# Designing a minibinder against RecO

This site on the bacterial DNA repair protein RecO poses a mixed chemical problem. Its largely helical surface sets leucines and isoleucines among charged side chains and a loop with exposed backbone. A binder must cover the greasy patches while leaving the polar groups either a partner or access to water.

Target sequence: MSAKGRFLILRRFRAGDCDLMVKAYSPYGLVKLFVSEGLLPERGFLGYMEPFNLLYAVYNQSGDVLFLKDIIEVDFFSYLCFRDYSAYLWMNSLVSFVERWFVQYDPELFNMLINYLRLNPKNRAVLLIKFKLESLKRLGLYKEDIFDKKLIKIAKIIAEEDKLIKLERLKINIKDILELDTAIDSHLSNSL

Starting binder, 64 residues: MKLTPEEAAFKYIEYYKSGDKDKQKKLAKEMTKDLSDNDVAAFALFVKNLYRDAGKELTKILVN

The predicted pose of the binder on its target:
């Protein structure tokens, strides 16, 4: 029996000669979706199985693997970074973070990830830190004491600011941004 | 034209893989001169995302 579901594509891999395996974030958590003959033009899925695309698809489950049957709808977020290294690196930073740290489904993270993928901010470093801090909250891991006394104030400014315009205007020196990122990274490594 | 954080990230990784420490340090210095602190941080975070060990090394260069 087939089912319908949403899949945000994080990565794709070649599986054998003409098949694809797609790693996606979904209501079932982080999953692998097998796409039979996905590399063949006649299959009709060229361009659909790209990272950052949001699929609404028909699938079957066999054991731990989901098998793509058909596509109902695609949001082509991959077009946002077409020939644009800056947009690609922004979007890839988000999905790589989710792939690394989020095995289980969180509906607020799912929505936040979709919103951030489309954001393409100018202040990428601060907005990436914001995304990571919100992600810590979703994991139940946000604690101010993971930061130095000096950094706590800066972390709070970012974590408590919800207006994009204000986040885009924040100017934080390079040492503080990089130390915040290092502290977040260390905390996740120690906690998961 | 001056390098974007993204172009610099790919160039830094190229130098890192070739073991050219002088070009790594020169690029890091040029980026701190040419870009805002936020953009230099983006450069470093992009390097870390693409190649984790190179990004950790660059972070140490930029923080110290």
């Amino acid at each position: 029996m087939s089912a319908k579901g949403r899949f945000l594509i994080l990565r794709r891999f070649r599986a054998g000669d003409c098949d694809l395996m797609v790693k996606a974030y979904s209501p079932y958590g982080l999953v692998k979706l097998f796409v039979s003959e996905g590399l063949l033009p006649e299959r009709g899925f060229l361009g659909y199985m790209e990272p950052f695309n949001l699929l609404y698809a028909v699938y079957n489950q066999s054991g731990d693997v989901l098998f793509l049957k058909d596509i109902i709808e695609v949001d082509f977020f991959s077009y946002l970074c077409f020939r644009d290294y800056s947009a690609y690196l922004w979007m890839n930073s988000l999905v790589s973070f989710v792939e690394r740290w989020f095995v289980q489904y969180d509906p607020e993270l799912f929505n936040m990830l979709i919103n951030y993928l489309r954001l393409n901010p100018k202040n990428r470093a601060v907005l990436l830190i914001k995304f990571k801090l919100e992600s810590l909250k979703r994991l139940g891991l946000y604690k101010e004491d993971i930061f130095d006394k000096k950094l706590i104030k800066i972390a709070k400014i970012i974590a408590e600011e919800d207006k994009l315009i204000k986040l885009e205007r924040l100017k934080i020196n390079i040492k503080d941004i990089l130390e915040l990122d290092t502290a977040i990274d260390s905390h996740l490594s120690n906690s998961l | 034209m001056k390098l974007t954080p993204e172009e610099a990230a790919f160039k830094y990784i190229e130098y890192y893989k070739s073991g050219d420490k002088d070009k790594q340090k020169k690029l890091a210095k040029e980026m701190t001169k040419d870009l805002s602190d936020n953009d230099v941080a983006a450069f470093a975070l992009f390097v870390k995302n693409l190649y984790r060990d190179a990004g950790k090394e660059l972070t140490k260069i930029l923080v110290n």

Every structure and binding effect described here is predicted by computation, not measured. Each step makes one substitution in the template, the best design so far, and only an improvement is carried forward.

## Step 1: E6D

Problem: In binder helix 1, E6 touches target S86 and L89, hydrogen-bonds to S86 and forms a salt bridge with R124. What does a shorter acid do?

Solution: The modelled interface improves, and E6D enters the template. D6 rests against target Y85 and S86. A shorter side chain may fit more easily, though the contacts alone do not explain the gain.

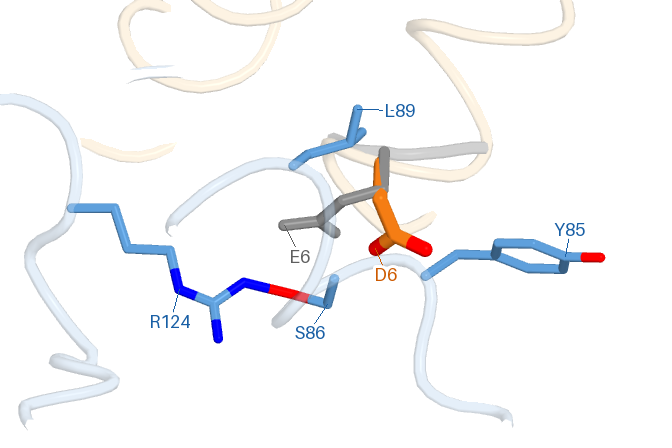
E6D beside target Y85, S86, L89 and R124, with the old side chain gray, the new one orange and target residues blue. Only one of the repeated predictions is pictured each time, with dashes for its possible hydrogen bonds; the text counts only contacts that most of the models share.

## Step 2: K48S

Problem: Binder K48, in helix 3, forms salt bridges with target D181 and D185. How does serine compare?

Solution: The modelled interface deteriorates sharply. S48 makes no steady contact, although binder N49 gains a hydrogen bond to target N92. The acidic patch probably needs lysine's reach and positive charge.

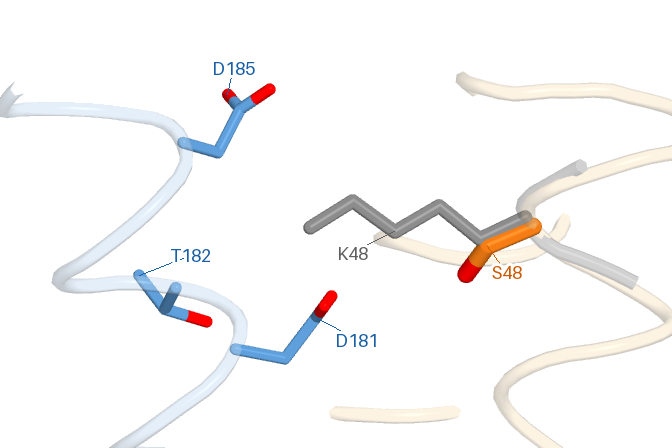
K48S with target D181, T182 and D185.

## Step 3: L45F

Problem: In helix 3, binder L45 sits among target A125, L128, L178 and D181. What happens with an aromatic ring here?

Solution: The modelled interface is about the same, so leucine stays. F45 adds target I129 and I177 to those neighbours, while elsewhere a hydrogen bond appears and some packing is lost. Gains and losses may cancel.

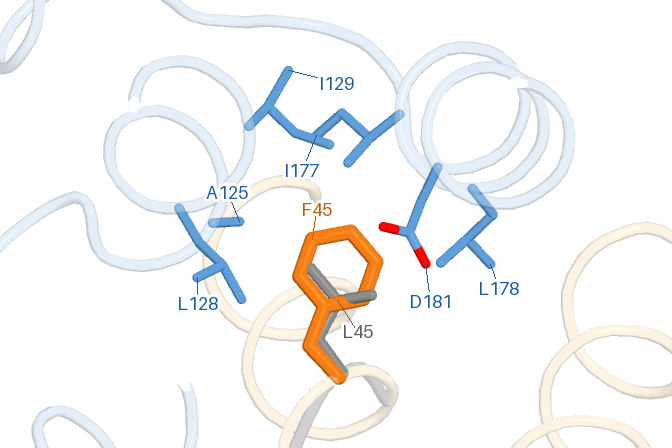
L45F among target A125, L128, I129, I177, L178 and D181.

## Step 4: N49F

Problem: Binder N49, in helix 3, touches target S93 and hydrogen-bonds to S96. How does phenylalanine fare?

Solution: A large deterioration of the modelled interface follows. F49 touches target L89, N92, S93 and S96, but the hydrogen bond is gone. The ring probably crowds a mostly polar surface.

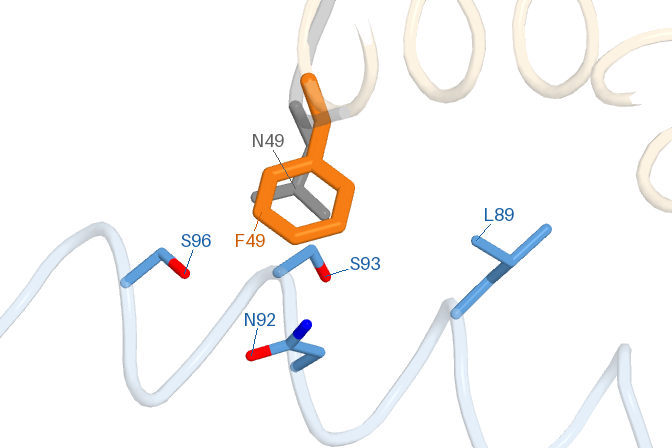
N49F against target L89, N92, S93 and S96.

## Step 5: V40T

Problem: Binder V40, in helix 3, lies against target I174. What if a hydroxyl replaces one methyl group?

Solution: This improves the modelled interface, and V40T joins E6D in the template. T40 touches the same I174, so the contacts offer no explanation.

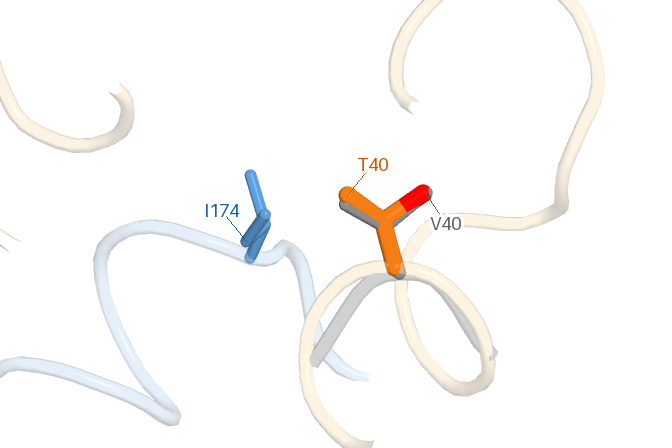
V40T beside target I174.

## Step 6: V63L

Problem: In helix 4, binder V63 meets target K175 and L178. What does the longer leucine change?

Solution: The modelled interface holds steady, and valine remains. L63 also reaches target E179, but an acid presumably offers little to a hydrocarbon side chain.

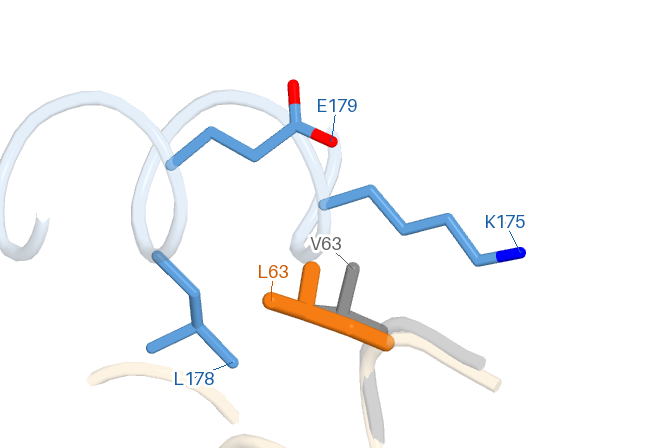
V63L with target K175, L178 and E179.

## Step 7: D6S

Problem: In this template's model, binder D6 touches target S86 and L89 and forms a salt bridge with R124. What follows from a neutral serine?

Solution: Little changes in the modelled interface's standing, so D6 stays. S6 touches target Y85, S86 and L89 and hydrogen-bonds to S86. Being short and polar seems to matter more here than being charged.

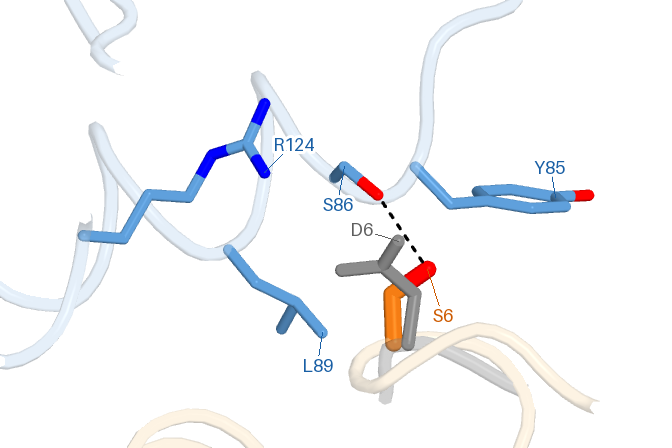
D6S near target Y85, S86, L89 and R124.

## Step 8: A44N

Problem: Binder A44, in helix 3, contacts target L178. How does asparagine do in its place?

Solution: The modelled interface deteriorates severely. The binder can no longer be placed reliably, so its new contacts are unknown. Plausibly, a larger, polar group fits poorly against the leucine.

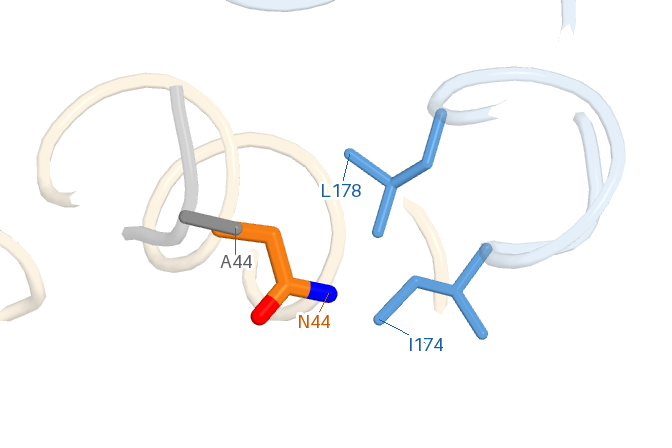
A44N laid onto the earlier design's pose, with target I174 and L178.

## Step 9: N49G

Problem: Binder N49 rests against target S93 in the current template. What happens when its side chain is removed?

Solution: The modelled interface improves, making the template E6D/V40T/N49G. The G49 backbone hydrogen-bonds to target N92 and S96. Glycine usually costs helix stability, but here it may allow a close approach that asparagine hinders and phenylalanine blocks.

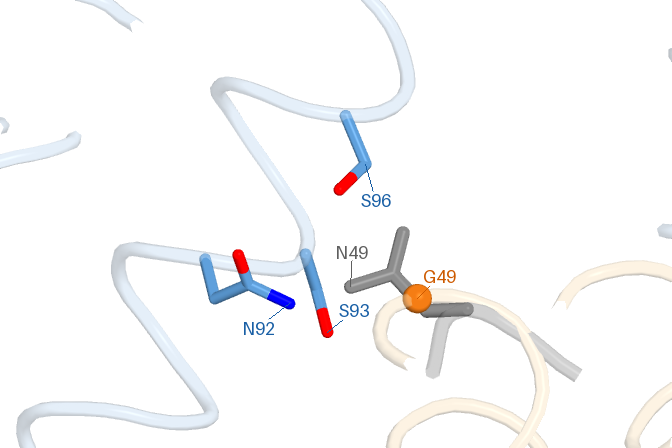
N49G facing target N92, S93 and S96.

## Step 10: F46Y

Problem: Binder F46, in helix 3, leans on target L89 and R124. What does a hydroxyl on the ring do?

Solution: It leaves the modelled interface about level, and phenylalanine is kept. Y46 retains both neighbours and hydrogen-bonds to R124, while binder D6 loses target Y85. The new bond may merely replace one to water.

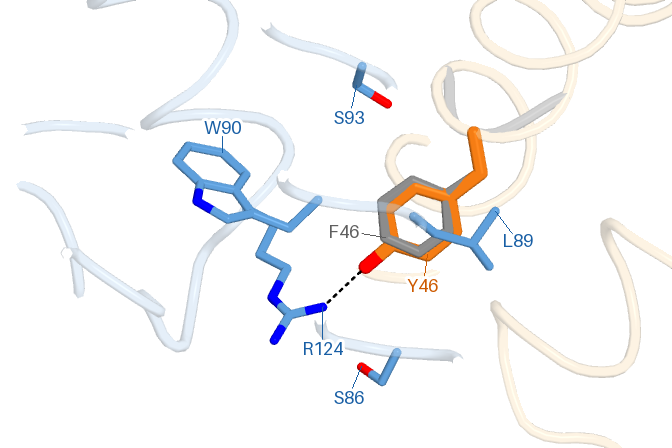
F46Y with target S86, L89, W90, S93 and R124.

## Step 11: D37L

Problem: In helix 3, binder D37 touches target N173 and I174 and hydrogen-bonds to the I174 backbone. How does leucine compare?

Solution: With leucine, the modelled interface deteriorates. L37 touches only I174, and binder L62 loses its contact with that residue. The likely cost is the hydrogen bond, which a leucine side chain cannot make.

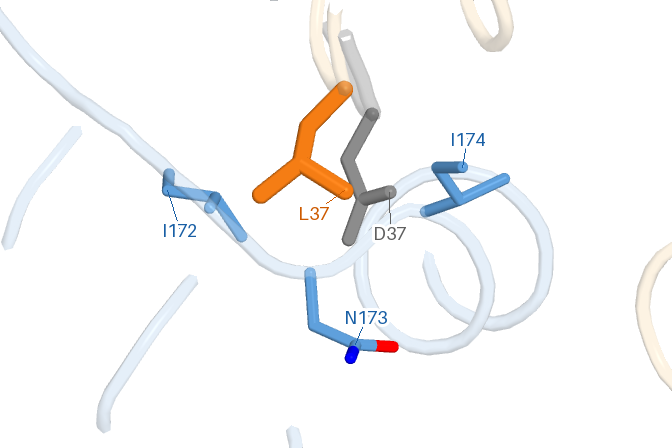
D37L beside target I172, N173 and I174.

## Step 12: T40V

Problem: Binder T40 contacts target I174. What does a return to valine do, now that the binder carries G49?

Solution: The modelled interface is essentially unchanged, and threonine stays. V40 also touches I174. Threonine's earlier advantage may therefore depend on the surrounding sequence, or be less firm than it looked.

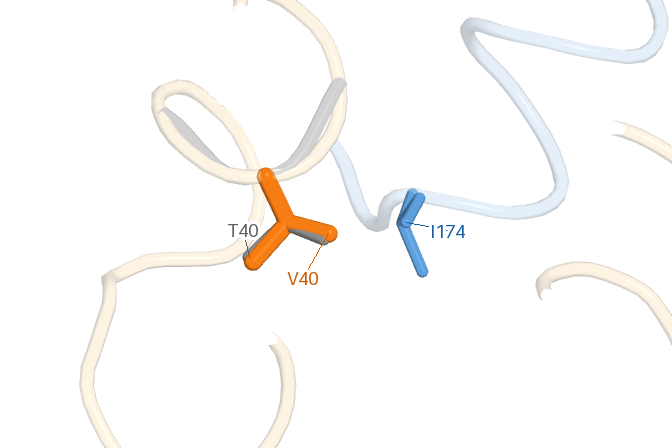
T40V next to target I174.

## Step 13: L45P

Problem: Binder L45 nestles among target A125, L128, L178 and D181. What is the effect of proline?

Solution: The modelled interface deteriorates greatly. P45 only grazes target S93 and L128, and binder D37 and A41 lose contacts too. Proline probably distorts helix 3 while removing the bulk that leucine or phenylalanine supplies.

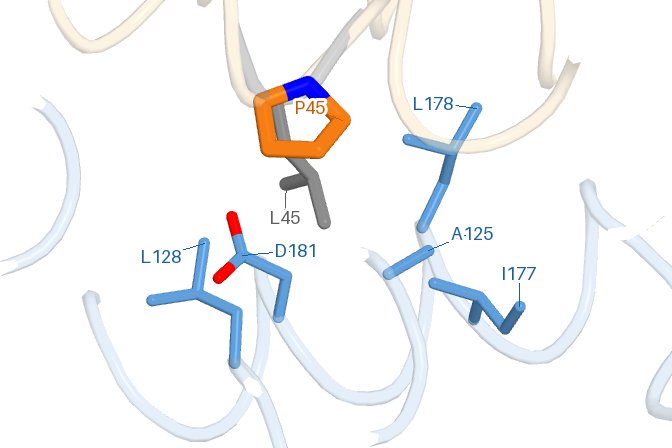
L45P among target A125, L128, I177, L178 and D181.

## Step 14: D6I

Problem: Binder D6 now lies against target Y85 and S86. How does a branched, hydrophobic isoleucine fare?

Solution: The result is a steep deterioration of the modelled interface. I6 meets target Y85, Y88 and L89, and helix 3 gains contacts, but binder F10 loses Y85 and L89. Isoleucine may displace F10 from its patch.

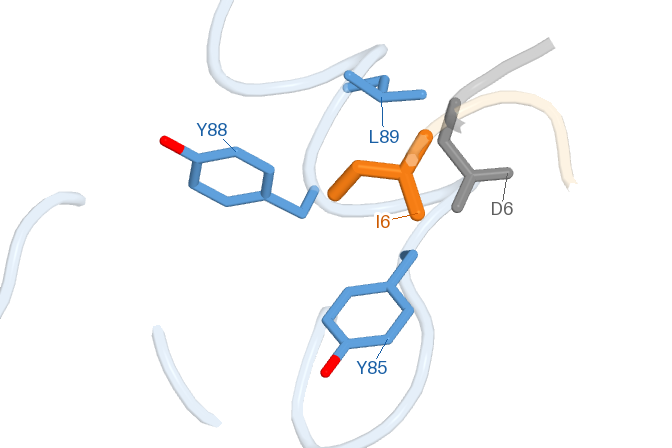
D6I with target Y85, Y88 and L89, the old binder laid onto the new pose.

## Step 15: N38Q

Problem: Binder N38, in helix 3, hydrogen-bonds to target N123 and the loop backbone at L170 and I172. What does a longer amide do?

Solution: The modelled interface neither improves nor deteriorates appreciably, so asparagine remains. Q38 keeps only the bond to I172 and touches target K171, which may compensate for the bonds lost.

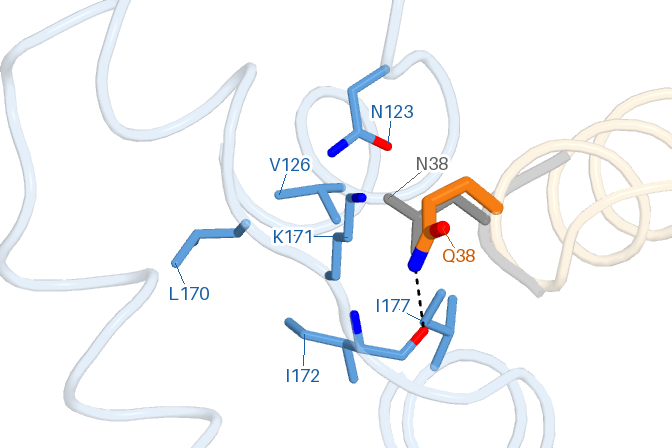
N38Q near target N123, V126, L170, K171, I172 and I177.

## Step 16: A41F

Problem: Binder A41, in helix 3, touches target I177. What happens when phenylalanine takes its place?

Solution: Here the modelled interface deteriorates. F41 reaches target A125, L128, I177, L178 and D181, but the binder shifts, rearranging its helix 1 contacts around target Y85. The ring probably needs more room than the original pose allows.

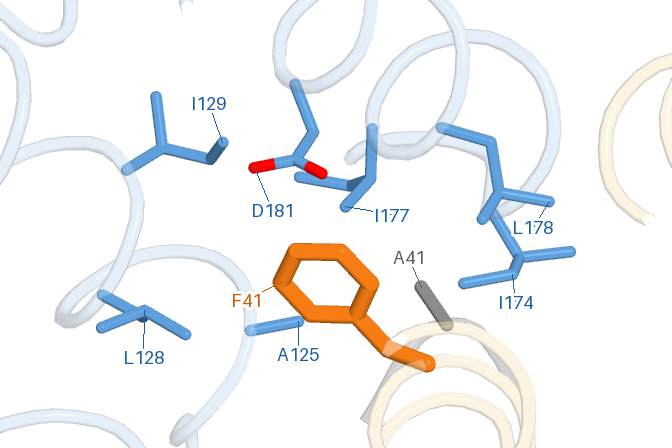
A41F among target A125, L128, I129, I174, I177, L178 and D181.

## The final design: E6D/V40T/N49G

The best design carries E6D/V40T/N49G. Its modelled interface is greatly improved over the start and is predicted with confidence.

Final sequence: MKLTPDEAAFKYIEYYKSGDKDKQKKLAKEMTKDLSDNDTAAFALFVKGLYRDAGKELTKILVN

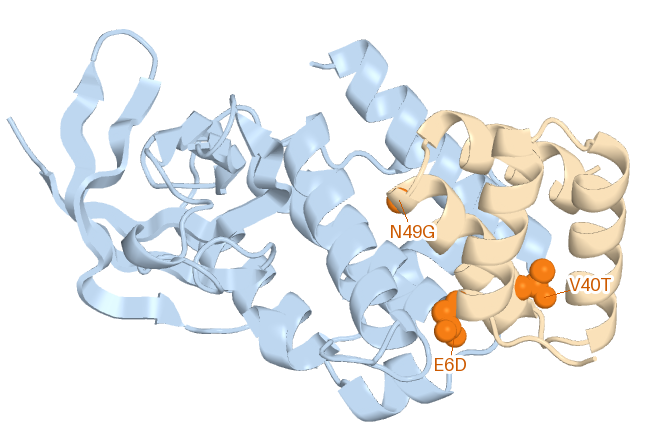
The whole final complex, target pale blue and binder pale orange, with E6D/V40T/N49G as orange spheres.

## What this target wants

The predictions favor a binder whose helix 3 carries most of the interface. They call for a sizeable hydrophobic residue, leucine or phenylalanine, at position 45, small alanines at 41 and 44, and glycine at 49 opposite target N92 and S96. Binder K48 pairs with target D181 and D185, while D37 and an amide at 38 hydrogen-bond to the target backbone. Phenylalanine or tyrosine serves at 46, and threonine has an uncertain edge over valine at 40.

On the flanks, the predictions favor a short polar residue at binder position 6, leaving F10 against target Y85 and L89. Binder T59, L62 and V63 cover target L178, though only position 63 is varied here.

They disfavor bulk at 41 or 49, asparagine at 44, proline at 45, isoleucine at 6, and loss of the polar pairings at 37 and 48. Touching more of the target does not by itself improve predicted binding.